# Engineering a nanobody against a DinB family protein

The target was a DinB family protein from *Phaeodactylibacter* sp.

Target sequence: MKTTQLISELQTTVQGIIETVEAEILPLNKAALNWKPAPEAWSILECFEHLNRYNRFYNAELERALARSARPATFQPGWLGNYFVQSISPGNTKPMKTMKHLNPLGSKLGVKVLEEFLAHQRHLLELLGKAKGANLNQRLVKVEILPLLRLKTGDAFRFVVAHEQRHLQQAIRLKGGGADTVDAVDTVDSIDAVDTIDAVDSGQ

Starting nanobody, numbered sequentially along the chain: QVQLQESGGGLVQAGGSLRLSCVASGRTLSDDQSVWFRQAPGKERKFVAAISYGDAGEAESVKGRFTISRDNAKNTVHLQMNSLKPEDTAVYYCHSEYPYTTPDYWGKGTQVTVSS

The predicted pose of the binder on its target:
């Protein structure tokens, strides 16, 4: 996989995430943003706070990795990178346990969570721009839930973006649940309680 | 050429112990990140334990029962498995990656069977 192709695809995806949040999430009222299908499920704002906790960690790690990087080389995904990307991709419907410090459940959240998320995405786009000058095959990025392991910088970018796609899809499924109290009650069988577990299973 | 060779598997009663070893030839493991994975019949490979320079850790489902360690003098990574349960039955694979750009390496696996 060419480094320029990977970066271009990820930039396009992140830009699409920004546009979707601005068009479809940001205009929602407080009732819709905070609506939950069950006490253990995440609201839209909790989905984005969860992503913010990942962004705070990974954007810093990626910046450090890019500052230490050697000259560019053709990117080749690592086995561990593919393992983590597949585990948190939108297509993986199996439940995953979320570690305590990454679990947004019970947090008091406001609409500034979305503003922070969007700022993180703009920062991520800047990091992707810097990635053009980097060797994305170097294993320089810590895995937040298993900090003793390192991912290739390119795999860490792939992981962050795939994880955002997963939880954006979750947030979109929650849309409309709180806009009308009658409709909010009727959305319980949207199976988000299973998807609110977002950690590498300790048995994986 | 680099080879990883697992040993120490076998049949054991529930509650028993086994010690797996992974010996490397053709490269030194001391700077690698080494991982044990397991694969139960009909399932995907799952993370069990990892050791990297300076740190070690185990999956939550095996924490307190399994311990990963490395013997640099023997170029060997170990997995001590205690209090074994039938759900630990799987083929256990040794995996190793150098921190930079080198290829990943896999062993052929060793069978662990835990009878109830």
């Amino acid at each position: 996989m060419k480094t320029t192709q990977l970066i271009s695809e990820l930039q396009t995806t992140v830009q699409g995430i920004i546009e979707t949040v601005e068009a479809e999430i940001l205009p929602l009222n407080k009732a819709a943003l905070n609506w939950k299908p069950a006490p253990e499920a995440w609201s839209i704002l909790e989905c984005f706070e969860h992503l913010n906790r990942y962004n705070r960690f990974y954007n810093a790690e990626l910046e450090r990795a890019l500052a230490r990087s050697a000259r560019p080389a053709t990117f080749q995904p690592g086995w561990l990178g593919n393992y983590f990307v597949q585990s948190i991709s939108p297509g993986n419907t199996k439940p995953m346990k979320t570690m305590k410090h990454l679990n947004p459940l019970g947090s008091k959240l406001g609409v500034k969570v979305l503003e922070e998320f969007l700022a993180h995405q703009r920062h991520l786009l800047e990091l992707l721009g810097k990635a053009k000058g980097a060797n994305l095959n170097q294993r320089l990025v810590k895995v937040e839930i298993l900090p003793l392991l390192r991912l290739k910088t390119g795999d860490a970018f792939r992981f962050v973006v795939a994880h955002e796609q997963r939880h954006l899809q979750q947030a979109i499924r929650l849309k409309g649940g709180g806009a009308d109290t009658v409709d909010a009650v009727d959305t319980v069988d949207s199976i988000d309680a299973v998807d609110t577990i977002d950690a590498v299973d300790s048995g994986q | 050429q680099v080879q990883l060779q697992e040993s120490g598997g076998g049949l054991v009663q529930a509650g028993g112990s086994l010690r797996l070893s992974c010996v490397a030839s053709g490269r030194t493991l001391s700077d690698d990140q080494s991982v044990w994975f397991r694969q139960a019949p009909g399932k995907e490979r799952k993370f069990v334990a990892a050791i990297s320079y300076g740190d070690a850790g185990e999956a939550e489902s095996v924490k307190g029962r399994f311990t990963i360690s490395r013997d640099n003098a023997k170029n060997t990574v170990h997995l001590q498995m205690n209090s074994l349960k039938p759900e630990d039955t799987a083929v256990y694979y040794c995996h190793s990656e150098y921190p930079y750009t080198t290829p990943d390496y896999w062993g052929k696996g060793t069978q662990v069977t835990v009878s109830s």

All structures and binding changes reflect a model's prediction of each variant's interface, not measurements.

## CDR1, CDR2 and CDR3 around target L149 and R139

The first mutant combined Q33D in CDR1 with I51F in CDR2 and was predicted to bind much more weakly than the starting design. Binder Q33 had rested against target L149 and hydrogen-bonded to the backbone of target R150, while binder I51 only grazed target L148. The mutant could not be placed reliably on the target. A shorter, charged aspartate may have suited the leucine poorly, or the phenylalanine may have disturbed CDR2. The starting design remained the baseline.

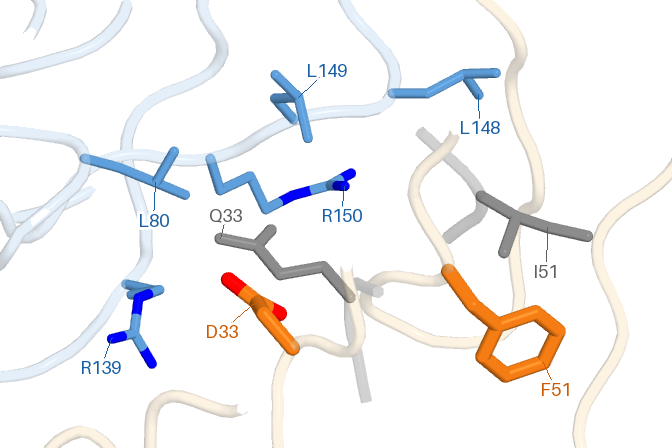
Binder Q33D and I51F near target L148, L149 and R150, with old side chains in gray, new ones in orange and target residues in blue. Only one of the repeated predictions is pictured each time, with dashes for its possible hydrogen bonds; the text goes by what most predictions agree on, which may be fewer bonds.

Pairing E97T with Y100G in CDR3 left predicted binding about the same. Binder E97 had contacted target L80 and formed a salt bridge with target R139, whereas threonine simply lay against the arginine. Binder G100 gave up the tyrosine's contacts with target Q138 and L140 but still hydrogen-bonded to R139 through its backbone, in a shifted pose. This suggested that the loop's main chain mattered more than these side chains. Neither substitution was kept.

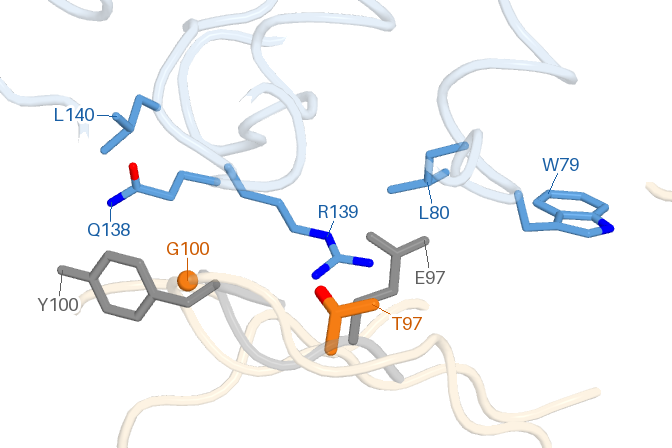
Binder E97T and Y100G with target L80, Q138, R139 and L140.

With D55G and A56T in CDR2, the nanobody was expected to be a stronger binder. Both positions brushed target L148 before and after, binder T56 added a faint contact with target A199, and the pose shifted. Such small contact changes explained little, although removing a charge near a leucine or freeing the backbone may have helped the loop settle. The pair became part of the baseline.

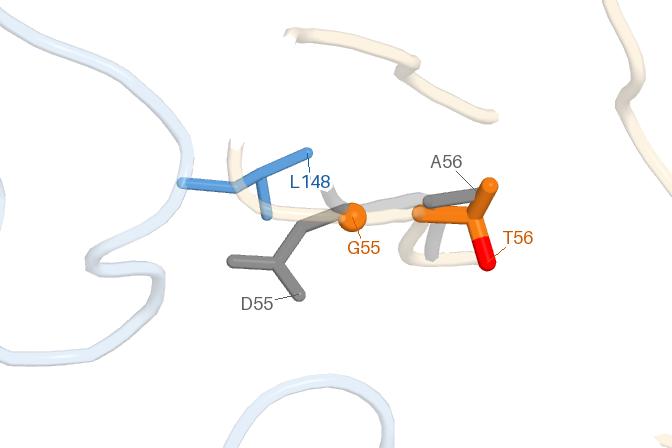
Binder D55G and A56T beside target L148, with the old binder superimposed on the new pose.

## CDR2 and CDR3 along target L148 and R139

The mutant carrying G55K in CDR2 and T102I in CDR3 was predicted to bind more weakly. Binder K55 made fuller contact with target L148 than glycine had, and binder position 102 moved from target Q76 to N137. Elsewhere, binder F47 lost target L146 and binder E97 lost target L80. Those hydrophobic losses may have outweighed the local gain, and the baseline was retained.

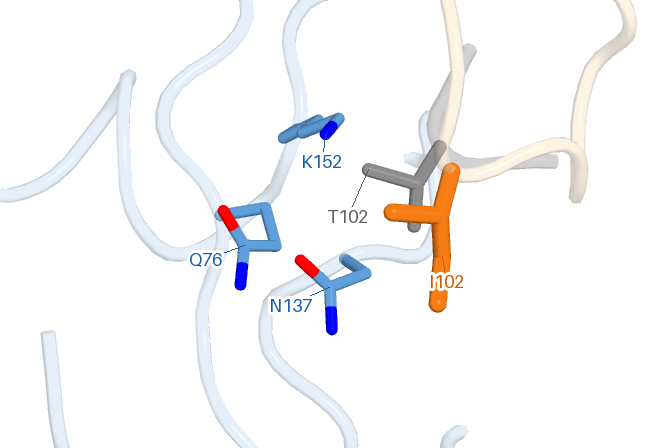
Binder T102I among target Q76, N137 and K152.

A50M, alone in CDR2, was expected to give a much weaker binder. The methyl group of binder A50 had sat directly against target L149, and with methionine there the model found no dependable binding arrangement. The likeliest reading was that this close fit left no room for a long side chain, even a hydrophobic one. Alanine stayed.

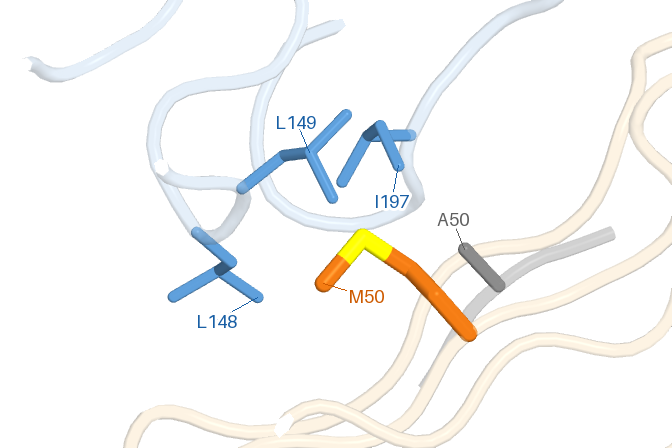
Binder A50M with target L148, L149 and I197.

Next, G55D restored the original CDR2 aspartate alongside T101I in CDR3, and the mutant was predicted to bind more weakly. Binder position 55 remained in marginal contact with target L148. Binder T101 had made a backbone hydrogen bond to target R139, but isoleucine held no consistent contact. A new hydrogen bond from binder E97 to the backbone of target L80 apparently did not compensate. Either substitution could have been responsible, and both were dropped.

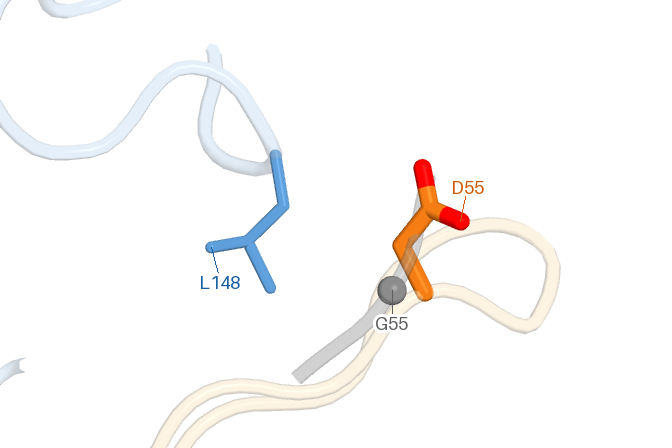
Binder G55D next to target L148.

Combining G57F in CDR2 with Y98Q in CDR3 gave much weaker predicted binding. Binder G57 had skimmed target L146, L148 and A199, and phenylalanine settled against L146. Binder Q98, however, lacked the backbone hydrogen bond that tyrosine had made to target R139. Binder F37, F47 and E97 also lost contact with target Y83, L146 and L80, respectively. The new ring may have displaced F47, although the CDR3 change could also have unsettled the interface. The mutant was set aside.

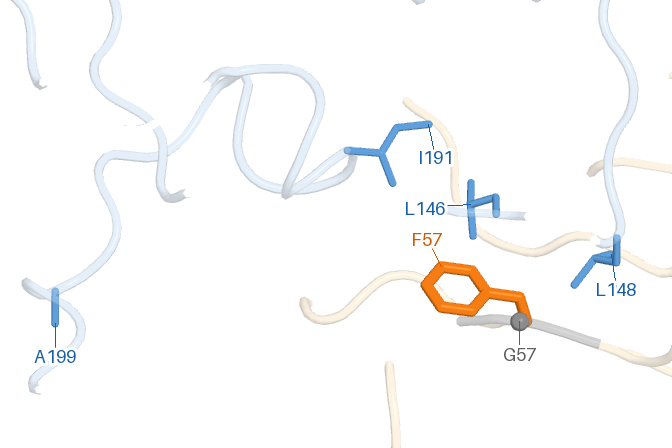
Binder G57F with target L146, L148, I191 and A199.

The CDR3 mutant P99N was predicted to bind about as tightly as the baseline. Binder P99 had shared a main-chain hydrogen bond with target R139, which asparagine only approached. Other CDR3 residues also held that arginine, which may have made this bond dispensable. Proline was retained.

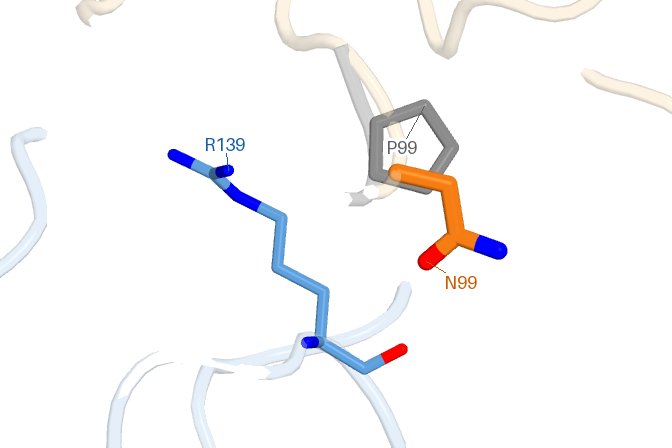
Binder P99N beside target R139.

## The interface rim and CDR3

Y53D in CDR2 was predicted to make the nanobody bind more tightly. Neither tyrosine nor aspartate made a lasting contact with the target, so direct interactions did not explain the result. An effect on loop shape, or a longer-range attraction to this positively charged region of the target, was possible. Y53D was carried into the baseline.

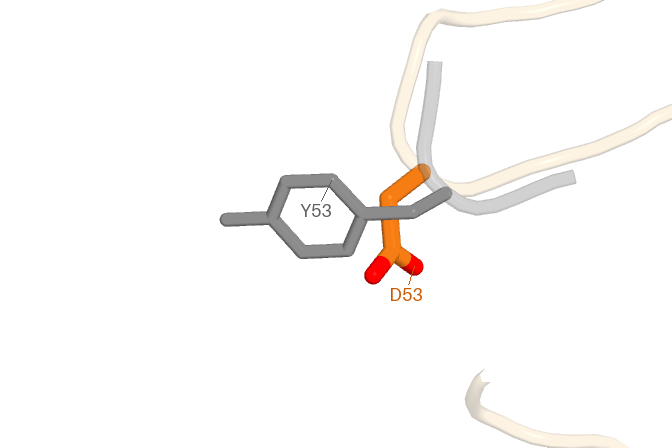
Binder Y53D, with no target residue near enough to be drawn.

E58Y in CDR2 together with P103D in CDR3 brought no appreciable change in expected binding. Binder position 58 exchanged a glancing contact with target I197 for equally light ones along target D198 to D201. Binder position 103 stayed at the edge of target R139, and binder T102 gained contact with target N137. These additions seemed to offer no net benefit, and the baseline stood.

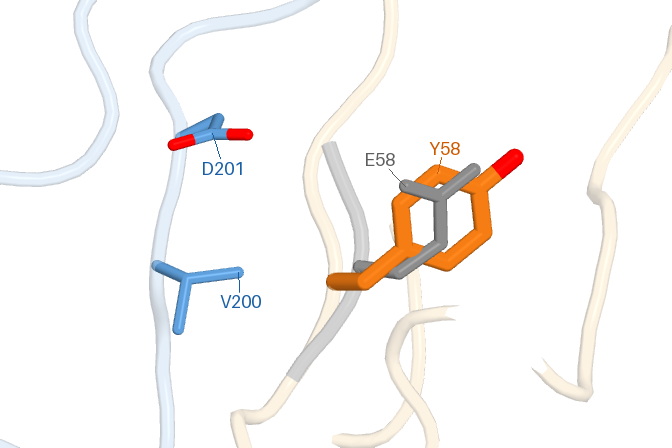
Binder E58Y near target V200 and D201.

A mutant with D32E in CDR1 and E97T in CDR3 was expected to be a stronger binder. Binder position 32 had no persistent target contact in either form. Binder T97 again lay against target R139, without the glutamate's salt bridge or its contact with target L80. Binder F37 and H95 also lost L80, while binder D104 gained contact with target W79, suggesting a small resettling toward the tryptophan. E97T had been part of a neutral pair earlier, but its partner and background differed here, so neither substitution could take sole credit. Both joined the baseline.

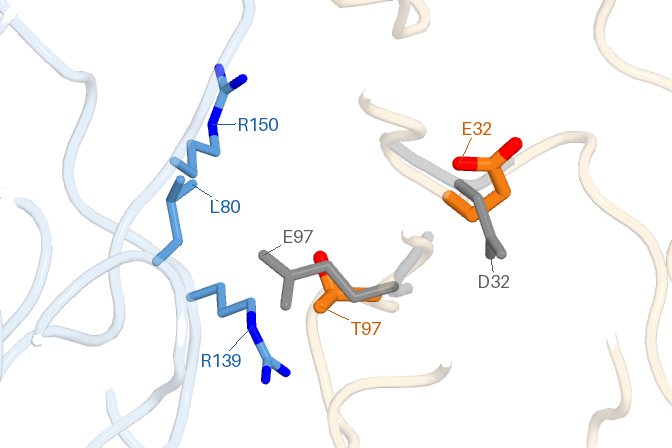
Binder D32E and E97T with target L80, R139 and R150.

## The target's L146 to L149 loop, W79 and R139

The CDR2 substitution G55P led to much weaker predicted binding. Proline, like glycine, only grazed target L148, but binder framework residue F47 no longer lay against target Y83. Proline restricts the backbone and may have distorted CDR2 enough to affect the neighboring framework. A need for flexibility would also fit the lysine and aspartate results at this position, though those involved second substitutions. Glycine was kept.

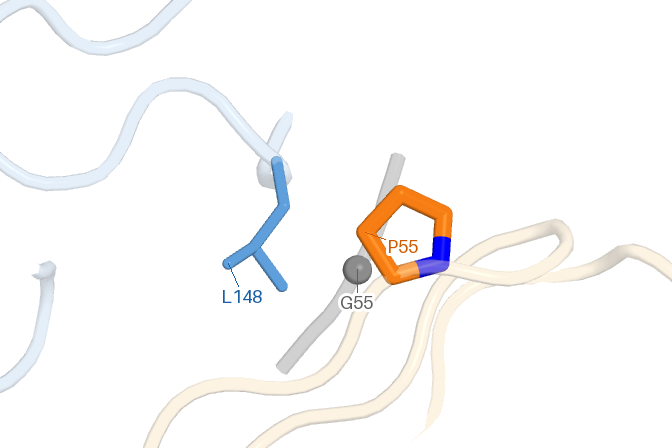
Binder G55P beside target L148.

With A50L in CDR2 and P99E in CDR3, the nanobody was expected to be a far weaker binder. Binder A50 had contacted target L149 and binder P99 had bonded to the backbone of target R139, but the mutant yielded no trustworthy complex for comparison. Because A50M alone had been damaging and P99N tolerated, crowding by leucine was the more plausible cause, although a penalty from glutamate could not be excluded. Neither was adopted.

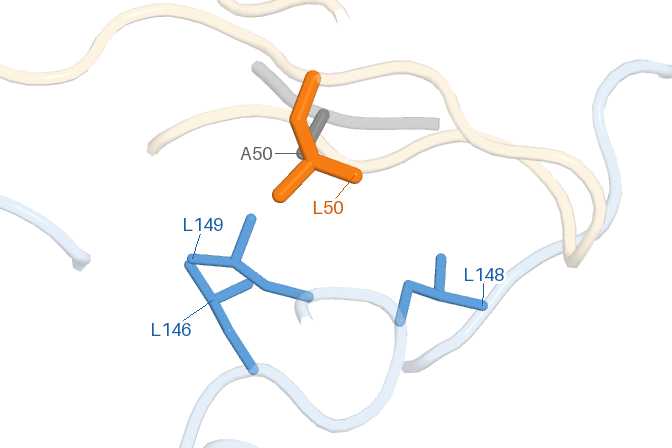
Binder A50L with target L146, L148 and L149.

The mutant pairing S52D in CDR2 with D104L in CDR3 was predicted to bind much more weakly. Binder S52 had rested on target L148 and hydrogen-bonded to its backbone. Binder D104 had done the same with target W79 while forming a salt bridge with target R139. The mutant's placement was too uncertain to assign new contacts. Aspartate lacks serine's hydroxyl donor, and a leucine side chain forms neither hydrogen bonds nor salt bridges, so either change could have removed an anchor. The baseline was unchanged.

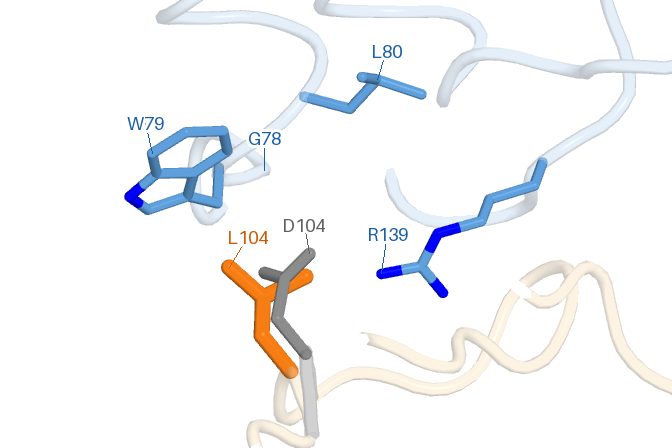
Binder D104L near target G78, W79, L80 and R139, with the mutant superimposed on the earlier design's pose.

Introducing G57E in CDR2 and Y98R in CDR3 was expected to produce a much weaker binder. Where glycine had lightly touched target L146 and L148, binder E57 pressed against both and against target P147. Binder A50 lost target L149, which binder F47 now contacted, and binder S52 lost its hold on target L148. Binder R98 also lacked the tyrosine's backbone hydrogen bond to target R139. Glutamate may have pried CDR2 from its seat, and the new arginine may have been repelled by the target's. Both were discarded.

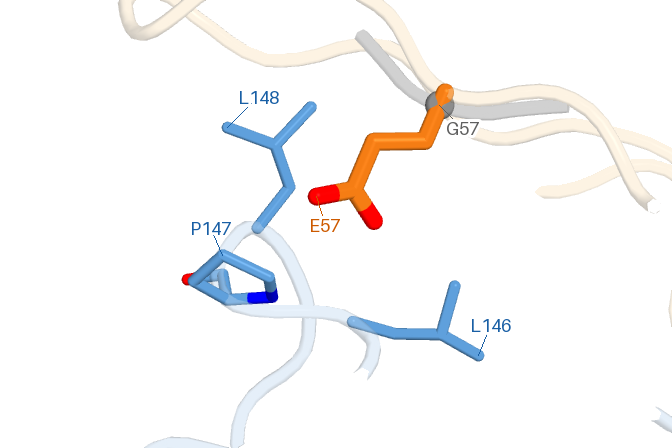
Binder G57E with target L146, P147 and L148.

## The whole interface

The best design was the baseline established by D32E and E97T, which also carried Y53D, D55G and A56T. It was predicted to bind much more tightly than the starting nanobody, and its interface was modelled with confidence.

Final sequence: QVQLQESGGGLVQAGGSLRLSCVASGRTLSDEQSVWFRQAPGKERKFVAAISDGGTGEAESVKGRFTISRDNAKNTVHLQMNSLKPEDTAVYYCHSTYPYTTPDYWGKGTQVTVSS

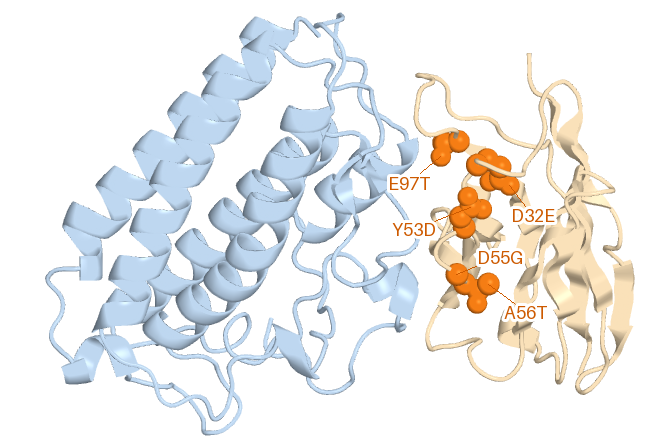
The final complex, with the target in pale blue, the binder in pale orange and side chains that differ from the start as orange spheres.

The predictions favored a binder that covered the target's helical W79 and Y83 with large, mostly aromatic framework side chains: F37, R45, F47 and W106, none of which was varied. Target R139 was held by backbone hydrogen bonds from binder Y98, P99, T101, T102 and P103, with threonine alongside at binder position 97 and an acidic side chain at 104 linking it to target W79. Along target L148 to R150, the favored binder offered glutamine at 33 and serine at 52 for hydrogen bonds to the target backbone, and a small alanine at 50. Nearby, it had aspartate at 53 and glycines at 55 and 57.

The predictions argued against bulk at binder position 50 and proline at 55. Less certainly, because the evidence came from paired substitutions, they also argued against enlarging binder G57 or replacing binder Q33, S52, Y98, T101, T102 or D104. New contacts at the edge of CDR2 were not favored when existing contacts with the target's leucines were lost in exchange.